Biochemist: What stands out at this site is a tryptophan on a target helix, with acidic residues close by. The target is an LppA-like lipoprotein, and the binder is a nanobody. Here are the two starting sequences.
Target: MSTPGPNDPLPVKARQDAQDWAQHMTEYMAQTAGVTLDPGSVEPFFSDCVGKHDEVREDGRYKLSYAVYSSAAREQHPEAVRKIRTMLEQQGFKIDGYREDIDGKVDTILDASQASSRYLVTVETTKGGLLAFSVRTPCLMPPTPTGAPH
Starting nanobody: QVQLVESGGGLVQAGGSLRLSCTASGRTPGIIAVAWFRQAPGKERDRVSAIYWSSGRTWYHDSVKGRFTISRDNAKNTVYLQMNSLKPEDTAVYYCAALDLSKGDDEEHYQYWGQGTQVTVSS

Predicted structure:
Amino acid sequence: MSTPGPNDPLPVKARQDAQDWAQHMTEYMAQTAGVTLDPGSVEPFFSDCVGKHDEVREDGRYKLSYAVYSSAAREQHPEAVRKIRTMLEQQGFKIDGYREDIDGKVDTILDASQASSRYLVTVETTKGGLLAFSVRTPCLMPPTPTGAPH
Amino acid sequence: QVQLVESGGGLVQAGGSLRLSCTASGRTPGIIAVAWFRQAPGKERDRVSAIYWSSGRTWYHDSVKGRFTISRDNAKNTVYLQMNSLKPEDTAVYYCAALDLSKGDDEEHYQYWGQGTQVTVSS
Repeated sequence: MSTPGPNDPLPVKARQDAQDWAQHMTEYMAQTAGVTLDPGSVEPFFSDCVGKHDEVREDGRYKLSYAVYSSAAREQHPEAVRKIRTMLEQQGFKIDGYREDIDGKVDTILDASQASSRYLVTVETTKGGLLAFSVRTPCLMPPTPTGAPH
Repeated sequence: QVQLVESGGGLVQAGGSLRLSCTASGRTPGIIAVAWFRQAPGKERDRVSAIYWSSGRTWYHDSVKGRFTISRDNAKNTVYLQMNSLKPEDTAVYYCAALDLSKGDDEEHYQYWGQGTQVTVSS
């Protein structure tokens, strides 16, 4: 275990562990909202960490973008997002953005972040009327592949 | 906020089997993973096995792979460690621990711990 500081190296997380976290988080949000996720809609995407000058390191660092969808009716989205917001606040997330539908003409959106990890969580109404749940990680380093865990 | 209770330890002959149980109560939806650790006298606490709650993905320390099996029963909020082909070097206090969502993701910090259950394997 290490305590983060301003000069700490990138957080270490195996790709599969980051994906497990995202899966758990999206399922927890859906359970809180009382909506069902479509397991066939899961979209994990690992990408390179691009620096401000488009540089890419070849040391295995990555970002994860993970999404999954629910076909819950659009009329349910404002209440779903309200329940999720309350749960995220209880879990210590900072709410970074929040909008509810107005008369069914404004898509819902909830953006939140976890300060300790810098993970971003979004719940939003899509153009097609689905409710999207997503997790985005900051740049992460995979663990050293040759070492045995202790 | 989460409480873990282990059971199932005891004395067993080498080659025998035990099943440990870890039951969680309280705010369990925040639990991402459950692990078993063990600590023998004079040694550091080592992670033996883990299971991720949502994915079901498992991990085993090389010293127990093929002999121990971790599993879960979601209806009972219980994780099991089936220990087969036990050896005297498996003798230790076994602890159940839970990784909590609120700790973030930049390291495996198990925040909640059971009180431990003794496993003694006689030769």
How do they meet?

Structural biologist: That tryptophan is the target's W21. On nearby helical positions sit D17, D20, Q23, H24, M25, E27 and Y28, so an acidic patch adjoins a greasier one. The binder, numbered sequentially along its chain, sets CDR2 near the acids, with R57 in salt bridges to D17 and D20. From CDR3, L101 packs on W21, M25, Y28 and Q91. The structures and the outcomes we discuss are all computed from modelled interfaces; nothing has been measured, and whether any design really binds is unknown.

Biochemist: Could I trouble you to assess whether R57K+E107F turns this binder into a better or a worse binder? R57 also packs on the target's Q16, while E107, in CDR3, has no steady target contact.

Structural biologist: A much worse binder, by prediction, so the starting design remains the running best. Neither K57 nor F107 settles into a reliable position in the model. Lysine keeps the positive charge, so charge alone doesn't explain the loss, and the pair can't be untangled.

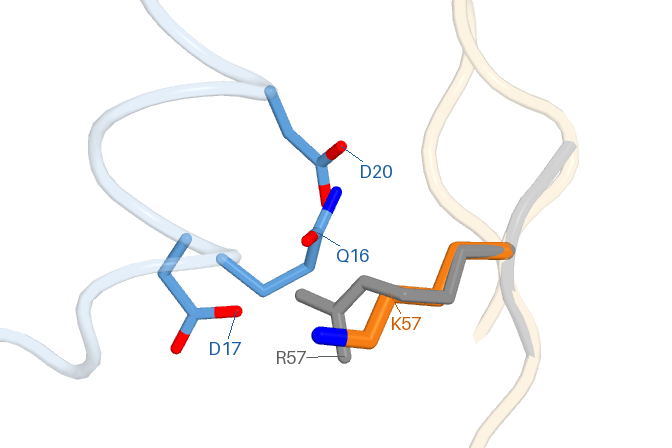
Close-up of R57K, laid onto the earlier design's pose, near target residues Q16, D17 and D20; the old side chain is gray, the new one orange and the target blue. These views use one predicted model apiece and draw its polar contacts as dashes; the text counts only contacts that most of the models share.

Biochemist: Predict the consequence of S102F+G104F for target engagement. Both residues are in CDR3: S102 only grazes the target's Q91 and Q114, and G104 lightly touches W21, Q114, S116 and S117.

Structural biologist: Probably stronger engagement, and this candidate becomes the running best. F102 packs on M25, Y28, M87, Q91 and F93, and F104 on K13, W21, S117 and Y119. The binder's D105 gives up its contacts with K13 and Y119. The likely reason is that two aromatic rings cover greasy target surface that serine and glycine leave bare.

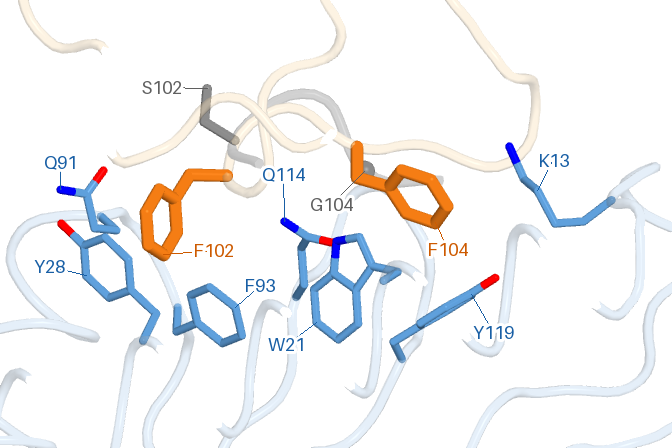
Close-up of S102F and G104F with target residues K13, W21, Y28, Q91, F93, Q114 and Y119.

Biochemist: Can you tell me, please, whether binding to the target gets worse or better with the L101F+E108D variant? L101 now packs on W21, H24, M25 and Y28, with a backbone hydrogen bond to W21. E108 lies close to the target's D17, a like charge.

Structural biologist: Worse, most likely, and by a wide margin; the running best stays. F101 still packs on W21 and M25 but loses H24, Y28 and the backbone bond, while D108 has no steady contact. Perhaps the bulkier ring fits poorly where leucine sat, though the two substitutions came together.

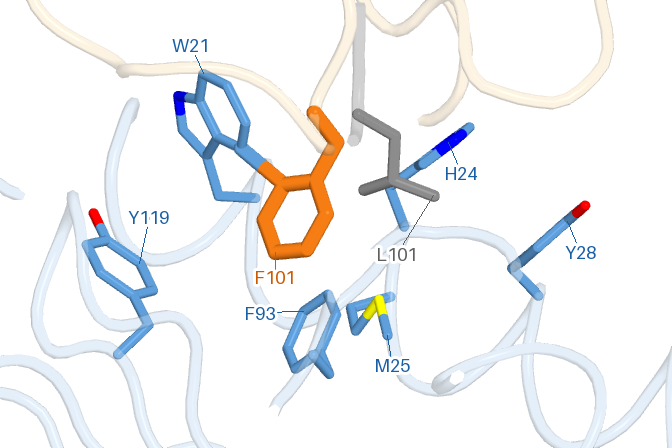
Close-up of L101F with target residues W21, H24, M25, Y28, F93 and Y119.

Biochemist: Does L101R, on its own, compromise recognition of the target? It replaces the same leucine, with the same contacts.

Structural biologist: Yes, recognition is predicted to be badly compromised, and the candidate is dropped. The model finds no dependable placement for R101. A charged side chain is probably a poor match for a spot where leucine rests on W21, M25 and Y28.

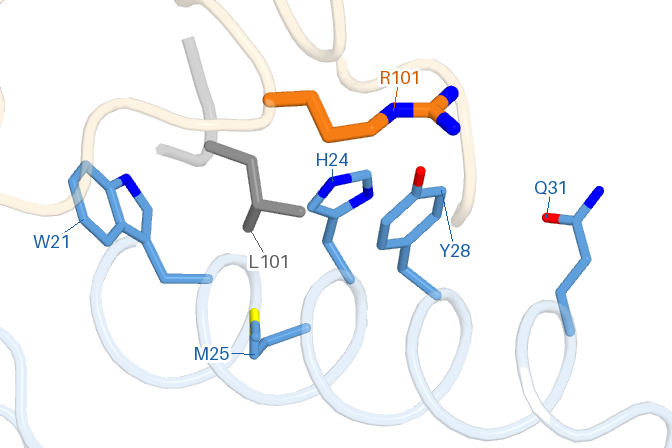
Close-up of L101R with target residues W21, H24, M25, Y28 and Q31.

Biochemist: Tell me whether L101P affects how the binder binds the target. This one stays uncharged.

Structural biologist: It seems to: predicted binding weakens, though less drastically than with arginine, and the running best is unchanged. P101 keeps the backbone bond to W21 and the packing on H24, but no longer packs on W21, M25 or Y28. The likely cause is that lost greasy contact.

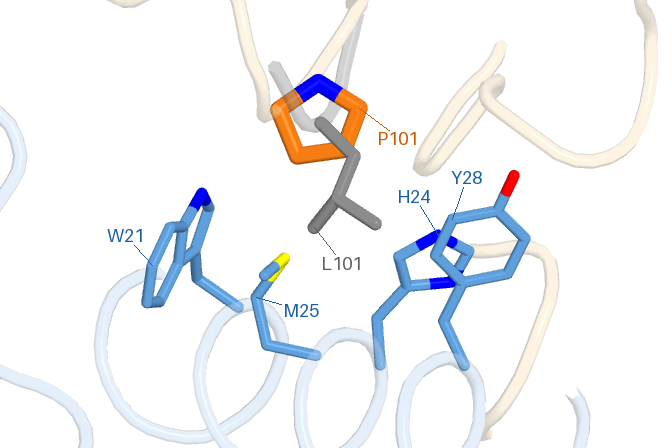
Close-up of L101P with target residues W21, H24, M25 and Y28.

Biochemist: If the binder carried F102Y+D106T, would its binding to the target get stronger? F102 has the packing you described plus a backbone hydrogen bond to Q114, and D106 packs on the target's P11.

Structural biologist: No, it would weaken instead, and severely, according to the prediction. The running best stands. Neither new residue is placed with confidence. Tyrosine's added hydroxyl may sit badly among M25, M87 and F93, but D106T could share the blame.

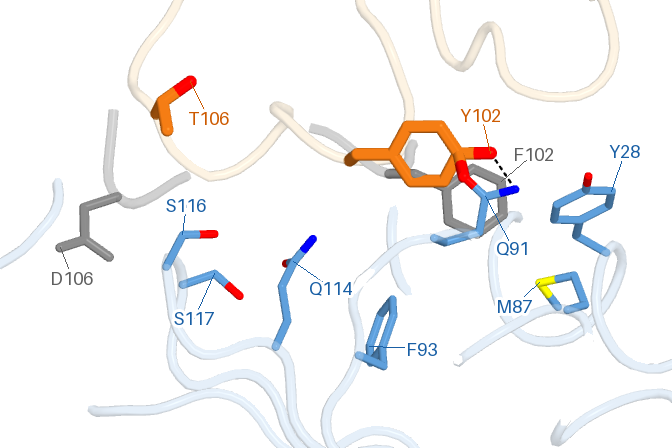
Close-up of F102Y and D106T with target residues Y28, M87, Q91, F93, Q114, S116 and S117.

Biochemist: Could I trouble you to assess F102L by itself: does it make a better or a worse binder?

Structural biologist: A worse binder, the model suggests, so F102 stays. L102 keeps the packing on M25, Y28, M87 and Q91 and the backbone bond to Q114, but loses F93. Leucine is greasy too, so the aromatic ring itself probably matters here.

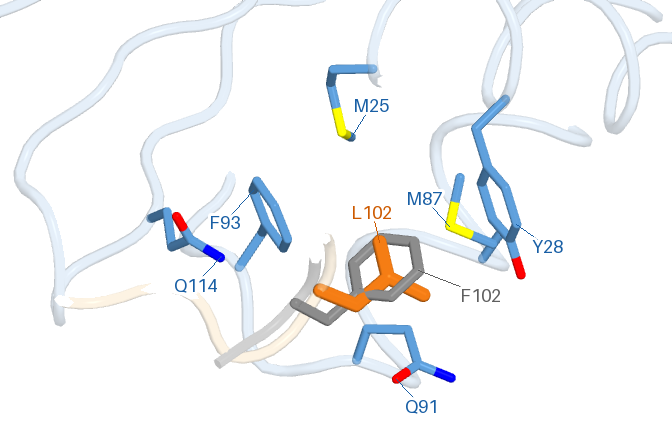
Close-up of F102L with target residues M25, Y28, M87, Q91, F93 and Q114.

Biochemist: Predict the consequence of G30S for target engagement. G30, in CDR1, just grazes the target's Y28.

Structural biologist: Probably stronger engagement, and G30S is carried forward in the new running best. Yet S30 only brushes H24 and Y28, and F102 even loses its backbone bond to Q114. The contacts don't explain the gain.

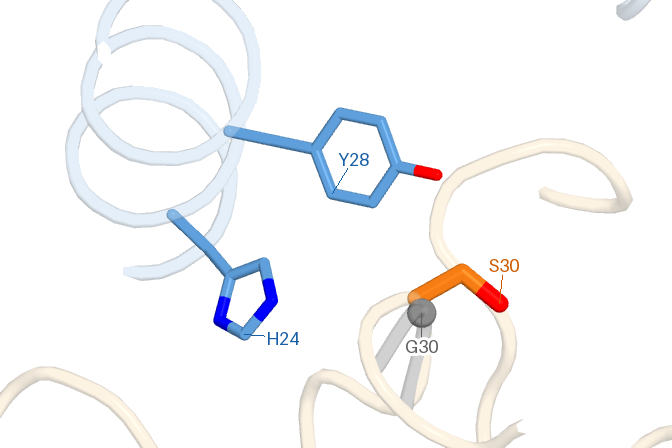
Close-up of G30S with target residues H24 and Y28.

Biochemist: Can you tell me, please, whether binding gets worse or better with the S55K variant? S55, in CDR2, hydrogen-bonds to the target's D20.

Structural biologist: Worse, most likely, and far worse; the running best is kept. K55 packs on Q23 and loses D20. Nearby, S54 loses its hydrogen bond to H24 and L101 its packing there. A positive charge might seem welcome beside acids, but the long side chain is probably too big for this spot.

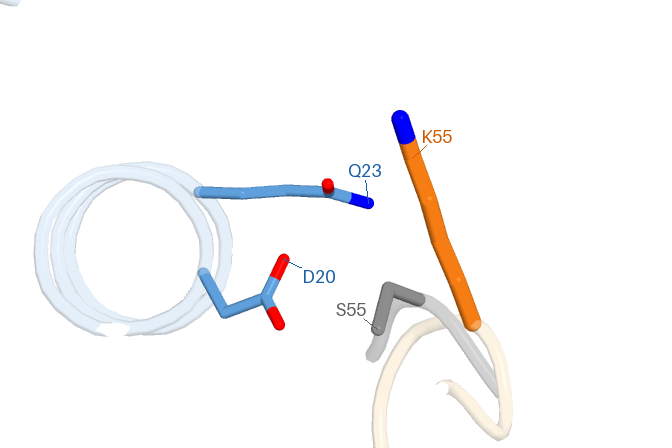
Close-up of S55K with target residues D20 and Q23.

Biochemist: Does I32L compromise recognition of the target? I32, in CDR1, packs on W21.

Structural biologist: No, recognition is predicted to improve, and this candidate takes over as the running best. L32 packs on both W21 and H24, and F102 regains its backbone bond to Q114. Leucine is no larger than isoleucine, so its different shape presumably lets it reach both residues.

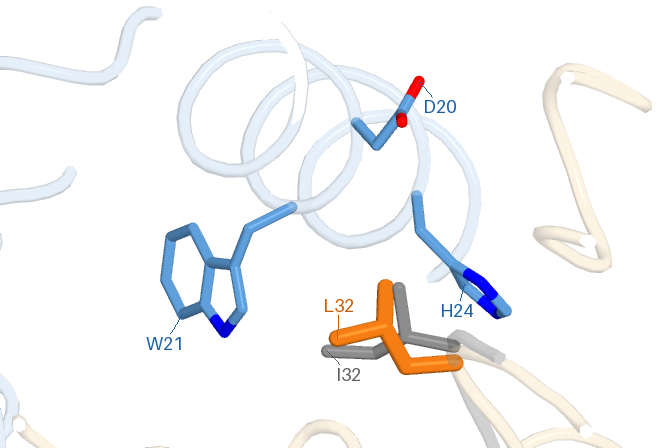
Close-up of I32L with target residues D20, W21 and H24.

Biochemist: Tell me whether P29W+S54G affects how the binder binds the target. P29 packs on Y28 and has a backbone hydrogen bond to H24. S54 now hydrogen-bonds to Q23 and E27 and packs on H24.

Structural biologist: It seems to: binding is expected to weaken, and the running best stays. W29 keeps both of P29's contacts, whereas G54 merely skims Q23 and H24. Glycine has no side chain to offer, which hints at position 54, but the pair isn't separated.

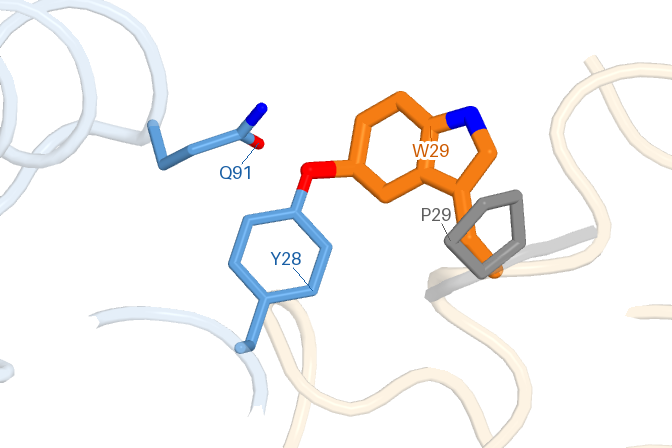
Close-up of P29W with target residues Y28 and Q91.

Biochemist: If the binder carried I31H+R57S, would its binding to the target get stronger? I31 only touches H24 lightly, and R57 still holds its salt bridges to D17 and D20.

Structural biologist: No, it would weaken instead, by a large predicted margin, so neither is adopted. H31 packs on Y28, but S57 makes only light contact with Q23 and E27. The whole pose shifts, and L32 comes away from W21 and H24. Uncharged serine can't replace the salt bridges, a likely factor, although I31H may contribute.

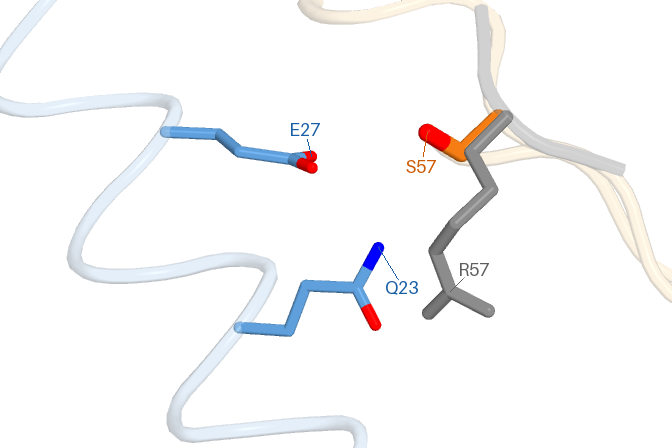
Close-up of R57S, with the old binder laid onto the new pose, near target residues Q23 and E27.

Biochemist: Could I trouble you to assess whether L32G+S54T gives a better or a worse binder? L32 packs on W21 and H24; S54 has the contacts you just gave.

Structural biologist: A far worse binder, by prediction, and the running best holds. G32 barely meets H24, while T54 hydrogen-bonds to H24 and packs on H24 and E27. Since T54 stays engaged, the missing greasy side chain at 32 is the likelier culprit, but that remains an inference from a joint change.

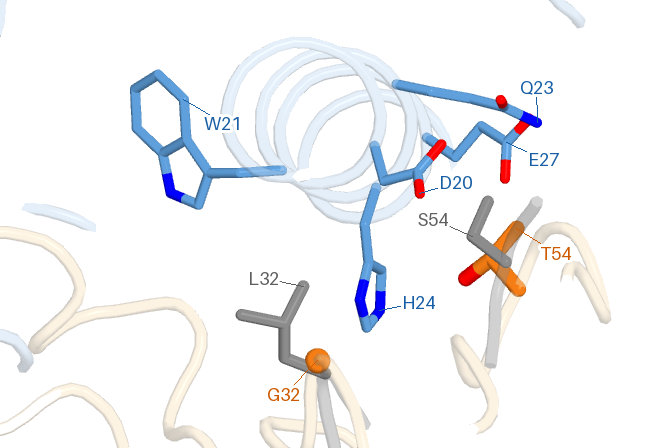
Close-up of L32G and S54T with target residues D20, W21, Q23, H24 and E27.

Biochemist: Predict the consequence of W53R+S54I for target engagement. W53, in CDR2, barely meets H24, and S54 is as before.

Structural biologist: Probably stronger engagement, making this the new running best. R53 packs on H24, and I54 packs on Q23 and H24 while giving up serine's hydrogen bonds. F104 also adds packing on D17 and A18. Broader packing around H24 may outweigh the lost polar contacts, but the pair shares the credit.

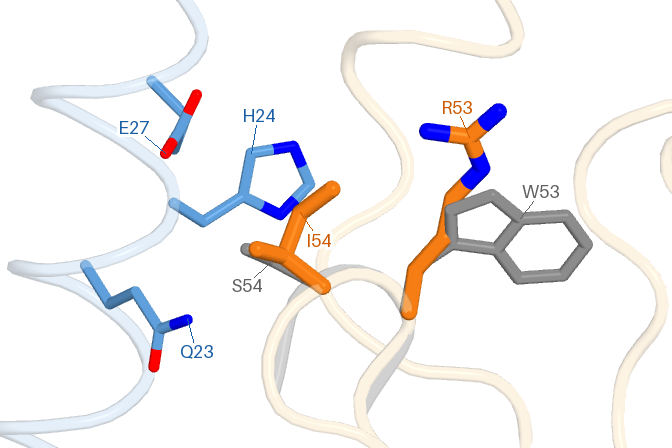
Close-up of W53R and S54I with target residues Q23, H24 and E27.

Biochemist: Can you tell me, please, whether binding gets worse or better with the R53T variant? It removes the arginine that packs on H24.

Structural biologist: Most likely neither, so the running best keeps R53. T53 only skirts H24, which suggests the arginine's packing there adds little.

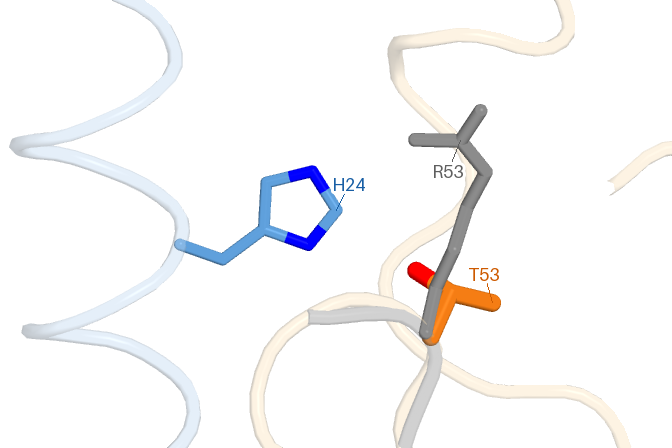
Close-up of R53T with target residue H24.

Biochemist: Does L101S compromise recognition of the target? L101 currently packs on H24, M25 and Y28.

Structural biologist: Yes, recognition is predicted to be heavily compromised, and leucine stays. S101 gains hydrogen bonds to W21, through its backbone, and to H24, but it loses M25 and Y28. Small, polar serine probably can't replace the greasy contact.

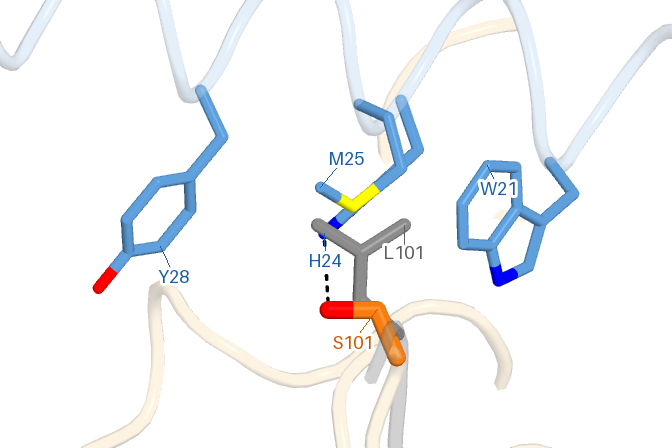
Close-up of L101S with target residues W21, H24, M25 and Y28.

Biochemist: Tell me whether Y52F+R53W affects how the binder binds the target. Y52, in CDR2, hydrogen-bonds to D17 and packs on D17 and D20, and R53 packs on H24.

Structural biologist: It doesn't appear to; predicted binding is about the same, and the running best is retained. F52 keeps the packing but loses the hydrogen bond, and W53 merely brushes H24. That bond may therefore count for little, unless one substitution masks the other.

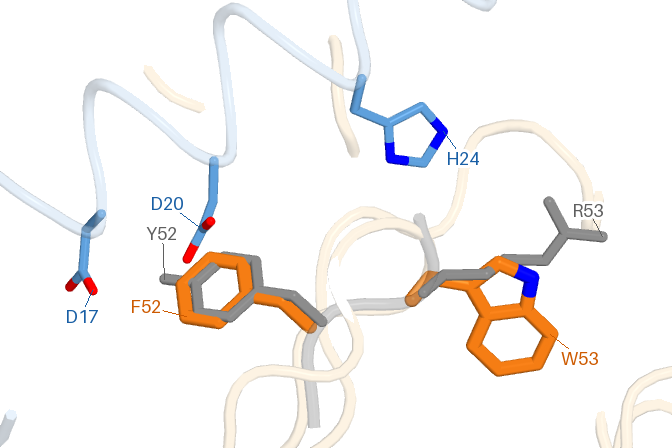
Close-up of Y52F and R53W with target residues D17, D20 and H24.

Biochemist: Which candidate is the overall best?

Structural biologist: The one that brought in W53R+S54I, on top of S102F+G104F, G30S and I32L. It is predicted to bind far more strongly than the starting design.
Final nanobody: QVQLVESGGGLVQAGGSLRLSCTASGRTPSILAVAWFRQAPGKERDRVSAIYRISGRTWYHDSVKGRFTISRDNAKNTVYLQMNSLKPEDTAVYYCAALDLFKFDDEEHYQYWGQGTQVTVSS

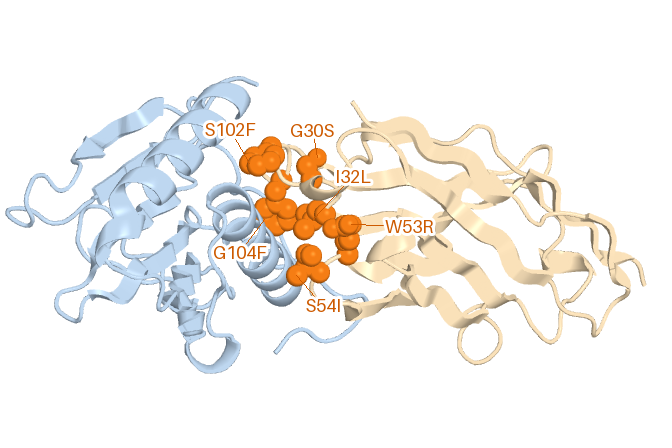
The whole final complex, with the target pale blue, the binder pale orange and the side chains that differ from the start shown as orange spheres.

Biochemist: So what does this target want from a binder?

Structural biologist: The predictions favor a greasy CDR3 centre. Position 101 wants leucine: arginine, proline and serine each fail alone, and phenylalanine fails alongside E108D. Position 102 wants phenylalanine, since leucine is weaker and tyrosine, tested with D106T, does much worse. F104 looks useful over W21 and Y119, but it was only tested together with F102.

In CDR1, leucine at 32 suits W21 and H24 better than isoleucine, and glycine there looks risky. Serine at 30 helps for reasons the contacts don't show.

In CDR2, keep R57 facing D17 and D20; both replacements do far worse, though each had a partner. Keep 55 small and polar, and avoid lysine there. Isoleucine at 54 is favored, with its share of the gain unproven, while 53 seems tolerant and 52 appears to accept tyrosine or phenylalanine. Above all, avoid putting charge or small polar groups at 101, where the binder needs to meet M25 and Y28 with a greasy side chain.